Scientist: How does a nanobody grip a site where an acidic loop sits beside strands carrying both greasy and positively charged side chains? The target is a proteinase inhibitor I42 chagasin domain-containing protein from Peteryoungia ipomoeae.

Target sequence: MPLEPEGNFLKTVLVTDADDETLITADLGDVLLVELEENPTTGYRWELTEKGDLPLVTSGFTPPADTAPGAGGLRRFSFDADTAVEHRLIFRLQRAWERPDQFIKSFKVIVRVRDN

Starting nanobody: QVQLVESGGGSVQAGGSLRLSCVASGDTSNINRLGWFRQAPGKEREGVAALLRSDGSTYYADSVKGRFTVSLDNAKNTVYLQMNSLKPEDTALYYCAAKDNVPALSLKPRHYDYWGQGTQVTVSA

Modelled complex:
């Protein structure tokens, strides 16, 4: 791991369903990893609808473990915290063939990026 | 078990100031999220200010930004809400709230586990 000044080291900030409607603090240079529960057999997907100035680096899906019948997996989004402002992230759980306003669930978080 | 006890409420004319205190007791070592909420008669409880013990970061409702300041004295297990430039709209029962072991700020009541009984603030025109 790279070392930064004492008390500040670059890290992955994990954001999950439990963080809905919160404000999360990250340091400049951190990676933000958003993981949201999704069952793709329903046709619903988490779509990023607002990201501010945070660059989306990668996204993908991690399938459910074989041990839980009917369990969904995790849709993952990775962002670089490269601008020291507050960013709003908004995701919607929706079907690709329906209008965006037909979503069934939303996830919102404010990410405050600090330049420490 | 965590107990929260608010104090410092009262009546004040518009433009005045009050400082609320919230003393935490019991098993307080794991508390990280601290918040102030308020509820006016007939209204939903709403978040006013939040603070993380771990890094001192704060988050304020738009209606109080620049007027209210939340702070913490770890040695006294006491969180404060300094309220300046008070308006009649600030009249409410003010609650202190806390949650263990969470890393984010929130102004949503559902994100808090421990609650005080509240202290009344009344602001007259």
């Amino acid at each position: 791991m790279p070392l930064e000044p004492e008390g500040n080291f670059l890290k992955t900030v994990l954001v999950t369903d439990a963080d809905d409607e919160t404000l999360i603090t990250a340091d400049l240079g951190d990676v933000l990893l958003v993981e949201l529960e999704e069952n793709p057999t329903t046709g619903y997907r988490w779509e990023l609808t607002e990201k501010g100035d945070l660059p989306l680096v990668t996204s993908g899906f991690t399938p459910p473990a074989d041990t839980a019948p009917g369990a969904g997996g995790l849709r993952r989004f990775s962002f670089d915290a490269d601008t020291a402002v507050e960013h709003r992230l908004i995701f919607r759980l929706q079907r690709a063939w329906e209008r965006p306003d037909q979503f069934i669930k939303s996830f919102k978080v404010i990410v405050r990026v600090r330049d420490n | 078990q965590v107990q929260l006890v608010e104090s410092g409420g009262g009546s004040v004319q518009a433009g005045g100031s009050l400082r609320l205190s919230c003393v935490a007791s019991g098993d307080t070592s794991n508390i990280n999220r601290l918040g102030w909420f308020r509820q006016a008669p007939g209204k939903e409880r709403e978040g006013v200010a939040a603070l993380l013990r771990s890094d001192g970061s704060t988050y304020y409702a738009d209606s109080v930004k620049g007027r209210f300041t939340v702070s913490l004295d770890n040695a006294k297990n006491t969180v404060y809400l300094q309220m300046n430039s008070l308006k009649p709209e600030d009249t409410a029962l003010y609650y202190c709230a806390a949650k263990d072991n969470v890393p984010a700020l929130s102004l949503k009541p559902r994100h808090y586990d421990y609650w005080g009984q509240g202290t009344q603030v009344t602001v007259s025109a």

Colleague: The structures are computed, and every effect on binding is a judgment drawn from a model's assessment of the interface, with nothing measured. Numbering runs sequentially along each chain, without an antibody scheme.

Scientist: The first trial is Y59W in CDR2. The binder's Tyr59 rests against target Leu23. What does tryptophan do?

Colleague: It is predicted to stabilize the complex, and this design becomes the current lead. Trp59 keeps the Leu23 contact and also reaches target Thr22 and Ile110. The larger ring probably buries more of this mostly nonpolar patch.

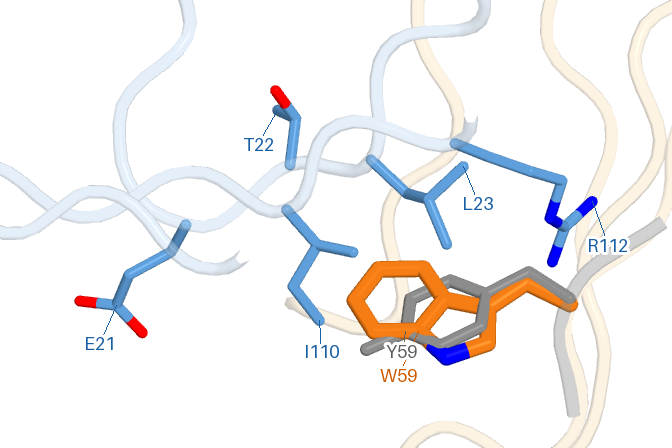
Y59W near target Thr22, Leu23 and Ile110, with the old side chain gray, the new one orange and target residues blue. In every panel, a dashed line is a polar contact in that particular model; the text counts only contacts that most of the models share.

Scientist: What about S57G+R110P? The binder's Ser57 grazes target Thr25 and Arg112, while its Arg110, in CDR3, forms salt bridges with target Asp20 and Glu21.

Colleague: Predicted affinity is essentially unchanged, so the current lead stays. Neither Gly57 nor Pro110 holds a steady target contact. Those salt bridges may contribute little, perhaps because water competes for the charges.

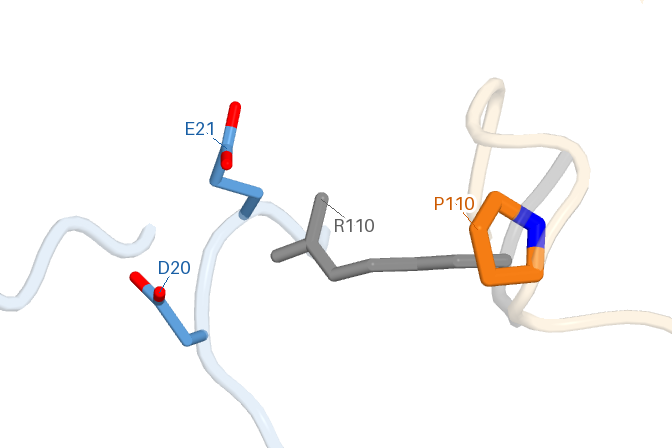
R110P beside target Asp20 and Glu21.

Scientist: Then R33E+K108R. The binder's Arg33, in CDR1, brushes target Thr22, and its Lys108 lies against target Glu21, forming a salt bridge.

Colleague: The pair is computed to be strongly unfavorable. The model cannot place this nanobody reliably, so there are no new contacts to read. Glutamate might be repelled by the acidic loop, but this trial cannot separate the mutations.

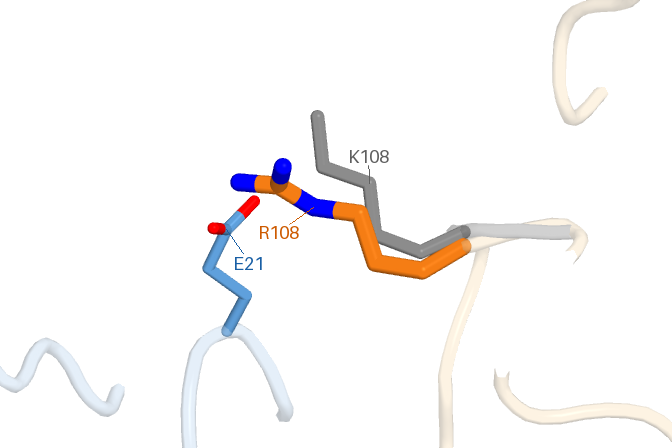
K108R near target Glu21, with the variant laid onto the earlier design's pose.

Scientist: L105T+R110L replaces the binder's Arg110 again, along with Leu105, which packs against target Leu23 and shares a backbone hydrogen bond with it.

Colleague: Predicted affinity decreases sharply, and no dependable pose emerges. Since losing Arg110 is tolerated in the proline variant, suspicion falls on Thr105, which is shorter and more polar than leucine. That remains an inference.

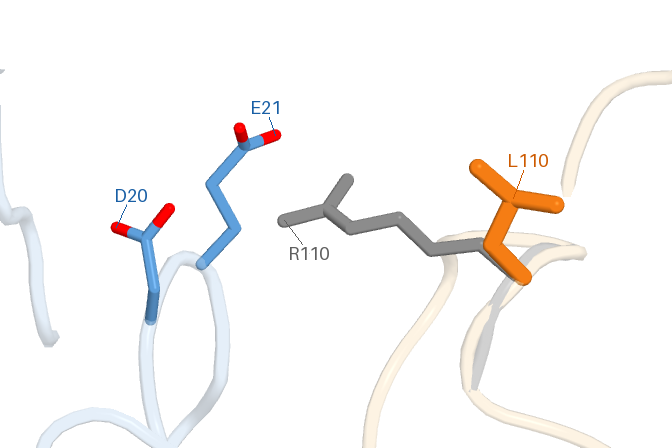
R110L near target Asp20 and Glu21, with the variant overlaid on the earlier design's pose.

Scientist: And L105V+R110K, at the same binder positions that contact target Leu23 and the acidic loop?

Colleague: This is predicted to destabilize the complex greatly. Val105 keeps the backbone bond and packing with Leu23, and Lys110 pairs with target Glu21 but no longer Asp20. Elsewhere, binder Asp55 loses its salt bridge to target Arg114. Valine's branching near the backbone may shift the fit, though the surviving contacts hardly explain such a drop.

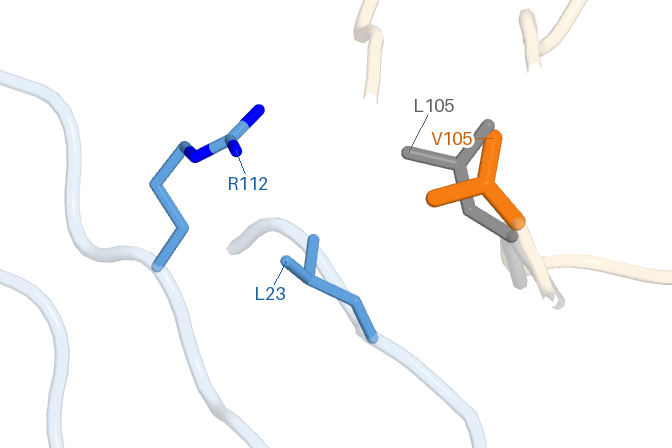
L105V beside target Leu23 and Arg112.

Scientist: In R33K+D55L, the binder's Arg33 starts with its light touch on target Thr22, and Asp55 with that bridge to Arg114. What happens?

Colleague: Predicted affinity decreases. Lys33 has no lasting contact, and Leu55 only skims target Thr25. Leucine cannot pair with arginine's charge, which is a plausible cause, although Lys33 may share the responsibility.

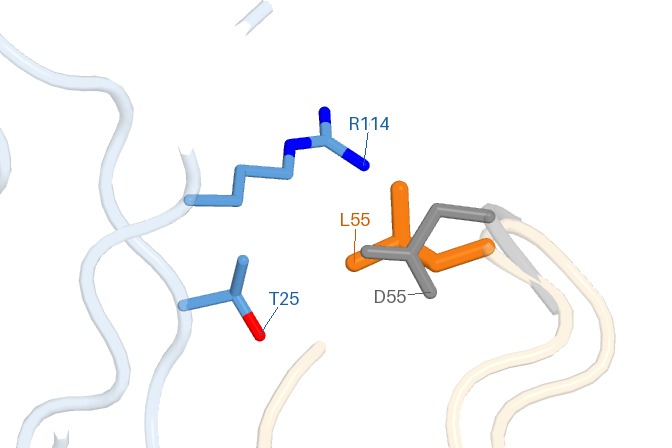
D55L near target Thr25 and Arg114.

Scientist: How about S106N alone? The binder's Ser106 makes only glancing contact with target Glu21 and Thr22.

Colleague: It is computed to be highly unfavorable, leaving the binding position uncertain. Such faint contacts don't account for that. Serine may fit a tight space or support the shape of CDR3 in a way the larger asparagine cannot.

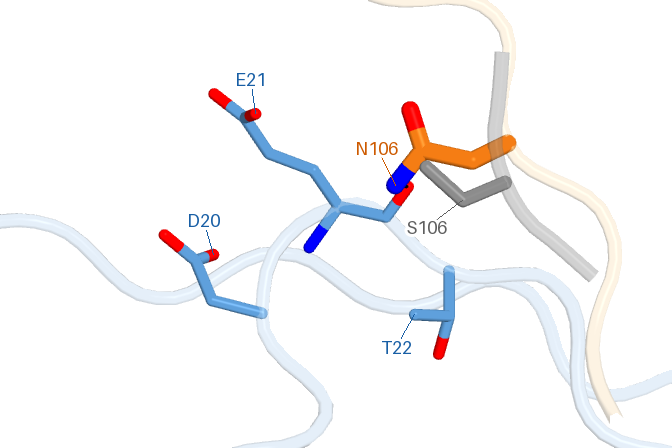
S106N beside target Asp20, Glu21 and Thr22.

Scientist: R110D reverses the charge of the binder residue that bridges to target Asp20 and Glu21. How does that fare?

Colleague: Predicted affinity stays about level, and the current lead is retained. Asp110 makes no persistent target contact. With the mutation isolated, the arginine's bridges look dispensable, and the short aspartate probably stays clear of the target's acids.

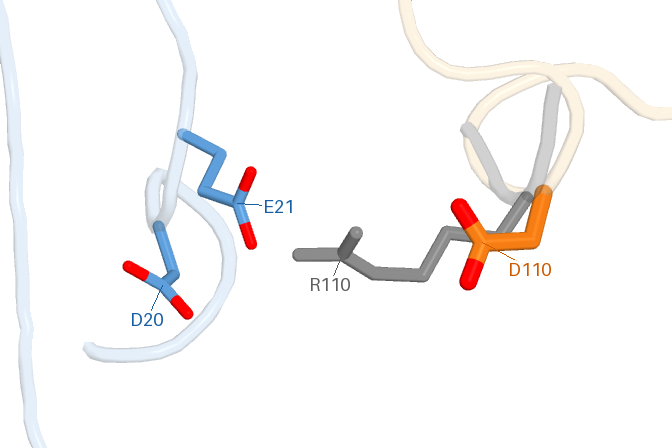
R110D near target Asp20 and Glu21.

Scientist: Next is S57D+A104Q. The binder's Ser57 lightly touches target Thr25 and Arg112, and its Ala104 nestles against target Thr22 and Ile24.

Colleague: Together they are predicted to destabilize the complex. Yet Asp57 hydrogen-bonds to Thr25, and packs and forms salt bridges with target Arg112 and Arg114. Gln104 keeps alanine's contacts and adds a hydrogen bond to target Asp19. These gains don't explain the result. Stripping water from polar groups, or crowding at position 104, may cost more than the new bonds return.

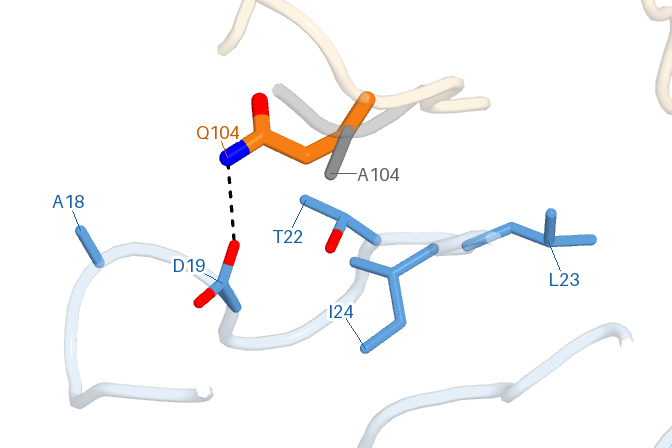
A104Q among target Asp19, Thr22 and Ile24.

Scientist: And S57D+L105V, changing the binder's serine near target Thr25 and Arg112 and its leucine against target Leu23?

Colleague: A large decrease in predicted affinity follows, with no trustworthy pose. Both variants carrying Val105 fare very poorly, which suggests a need for leucine's shape, but Asp57 also appears only in unfavorable pairs.

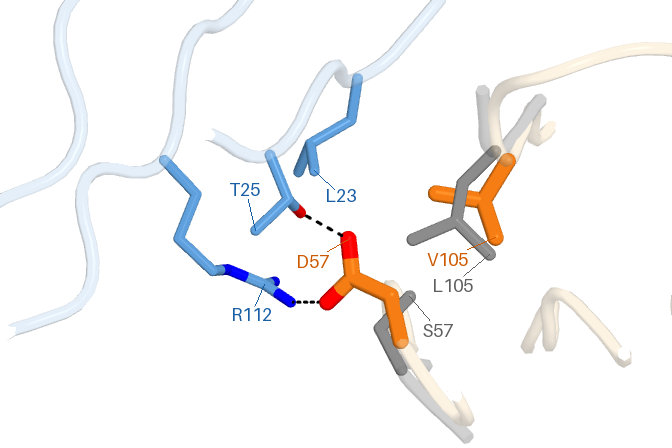
L105V+S57D near target Leu23, Thr25 and Arg112.

Scientist: L105P+S106R alters neighbors in the binder: Leu105, backbone-bonded to target Leu23, and Ser106, at the edge of target Glu21 and Thr22.

Colleague: That is predicted to destabilize the complex severely, and the model settles on no clear arrangement. Proline lacks a backbone NH and restricts the chain, so it could disrupt the pairing with Leu23. Arginine is also far bulkier than serine. Either might suffice.

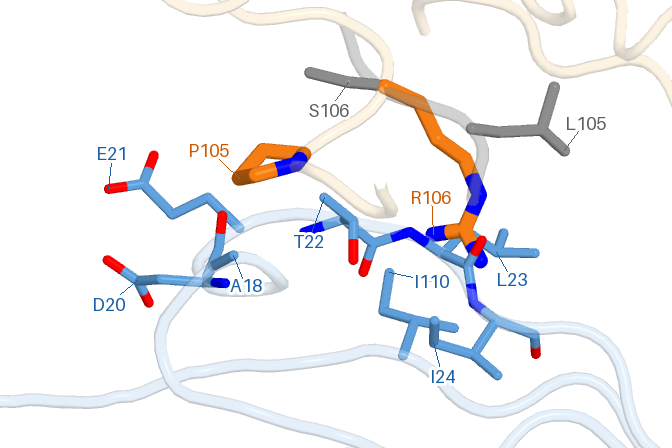
L105P+S106R near target Glu21, Thr22 and Leu23, with the variant superimposed on the earlier design's pose.

Scientist: What does K108R do by itself, given that the binder's Lys108 both packs and pairs with target Glu21?

Colleague: It is computed to be unfavorable. Arg108 retains both interactions, so the contacts offer no explanation. Its broad, flat end may fit less comfortably than lysine's compact amine. The milder loss also suggests that R33E adds harm in the earlier pair.

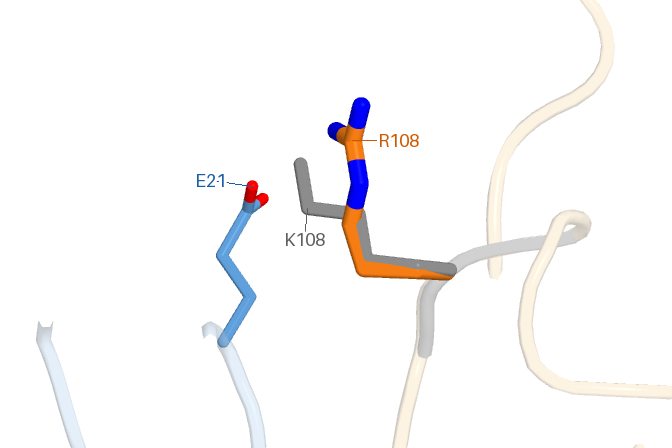
K108R beside target Glu21.

Scientist: Now L105F+K108R, at the binder residues that lie against target Leu23 and Glu21, respectively.

Colleague: Predicted affinity decreases steeply, with no convincing placement of the nanobody. The drop exceeds that of K108R alone, implicating Phe105. As smaller replacements also appear in poor variants, this position probably needs a particular shape as well as nonpolar character.

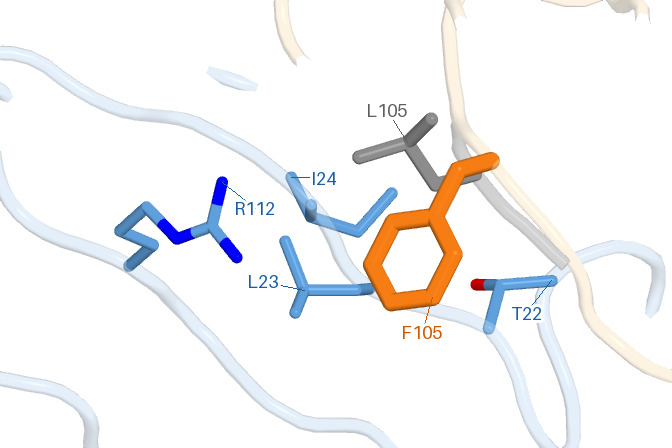
L105F near target Thr22, Leu23, Ile24 and Arg112, with the variant laid onto the earlier design's pose.

Scientist: What about T58E+P103N? The binder's Thr58 hydrogen-bonds through its backbone to target Arg112, and Pro103 has no steady target contact.

Colleague: The combination is computed to be favorable and becomes the current lead, with Trp59 carried along. Glu58 keeps the backbone bond, and Asn103 stays off the target, so the contacts leave the gain unexplained. Glutamate might complement the nearby positive charge, or losing proline might relax CDR3. Neither mutation can be credited alone.

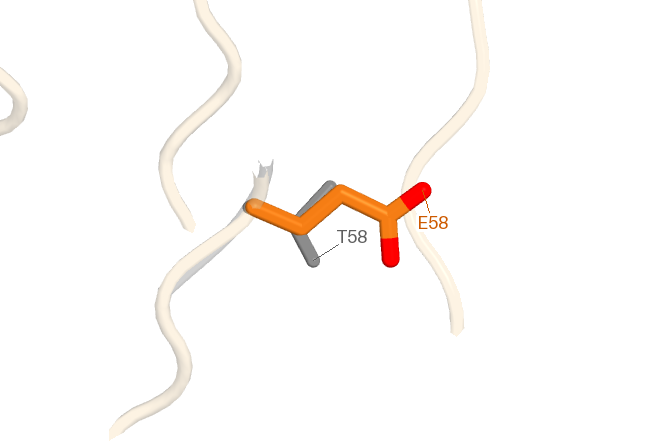
T58E, with no target residue close enough to be drawn.

Scientist: And W59V on that design? The binder's Trp59 covers target Thr22, Leu23 and Ile110.

Colleague: It is predicted to destabilize the complex substantially. Val59 merely brushes target Leu23 and Arg112, and binder Ala104 loses its packing against target Ile24. With tryptophan ahead of tyrosine and valine far behind tryptophan, a broad ring seems to fill this patch and help seat CDR3.

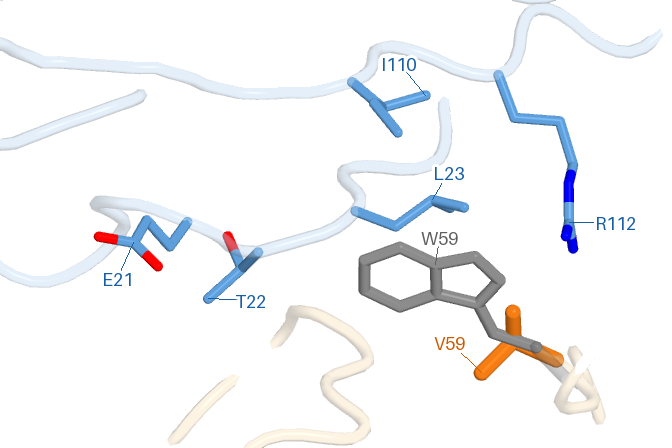
W59V near target Thr22, Leu23, Ile110 and Arg112.

Scientist: Which design comes out best overall?

Colleague: The one carrying T58E+Y59W+P103N. Its predicted affinity is far above the start's, although the modelled interface is only moderately confident.

Final nanobody: QVQLVESGGGSVQAGGSLRLSCVASGDTSNINRLGWFRQAPGKEREGVAALLRSDGSEWYADSVKGRFTVSLDNAKNTVYLQMNSLKPEDTALYYCAAKDNVNALSLKPRHYDYWGQGTQVTVSA

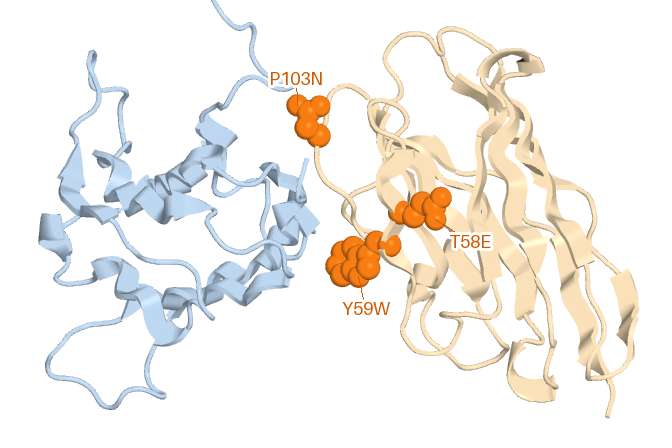
The whole final complex, with the target pale blue, the binder pale orange and side chains that differ from the start as orange spheres.

Scientist: So what does this target want from a binder?

Colleague: The predictions favor a nonpolar center around target Leu23. That means a large aromatic at binder position 59, best as tryptophan, and Leu105 supplying packing and a backbone hydrogen bond. Beside them, the small Ala104 and Ser106 are worth keeping, with firmer evidence for the serine.

Around that center, they favor binder Lys108 against target Glu21, and probably Asp55 facing target Arg114 and Thr25. Binder Glu58 and Asn103 are supported as a pair. Binder His111 contacts target Asp20 and Glu21 but is untested, while binder position 110 can give up its positive charge.

They argue against shrinking binder residue 59, replacing Leu105, enlarging Ser106, swapping Lys108 for arginine or, more tentatively, making position 33 acidic. Extra salt bridges and hydrogen bonds are not enough here to ensure higher predicted affinity.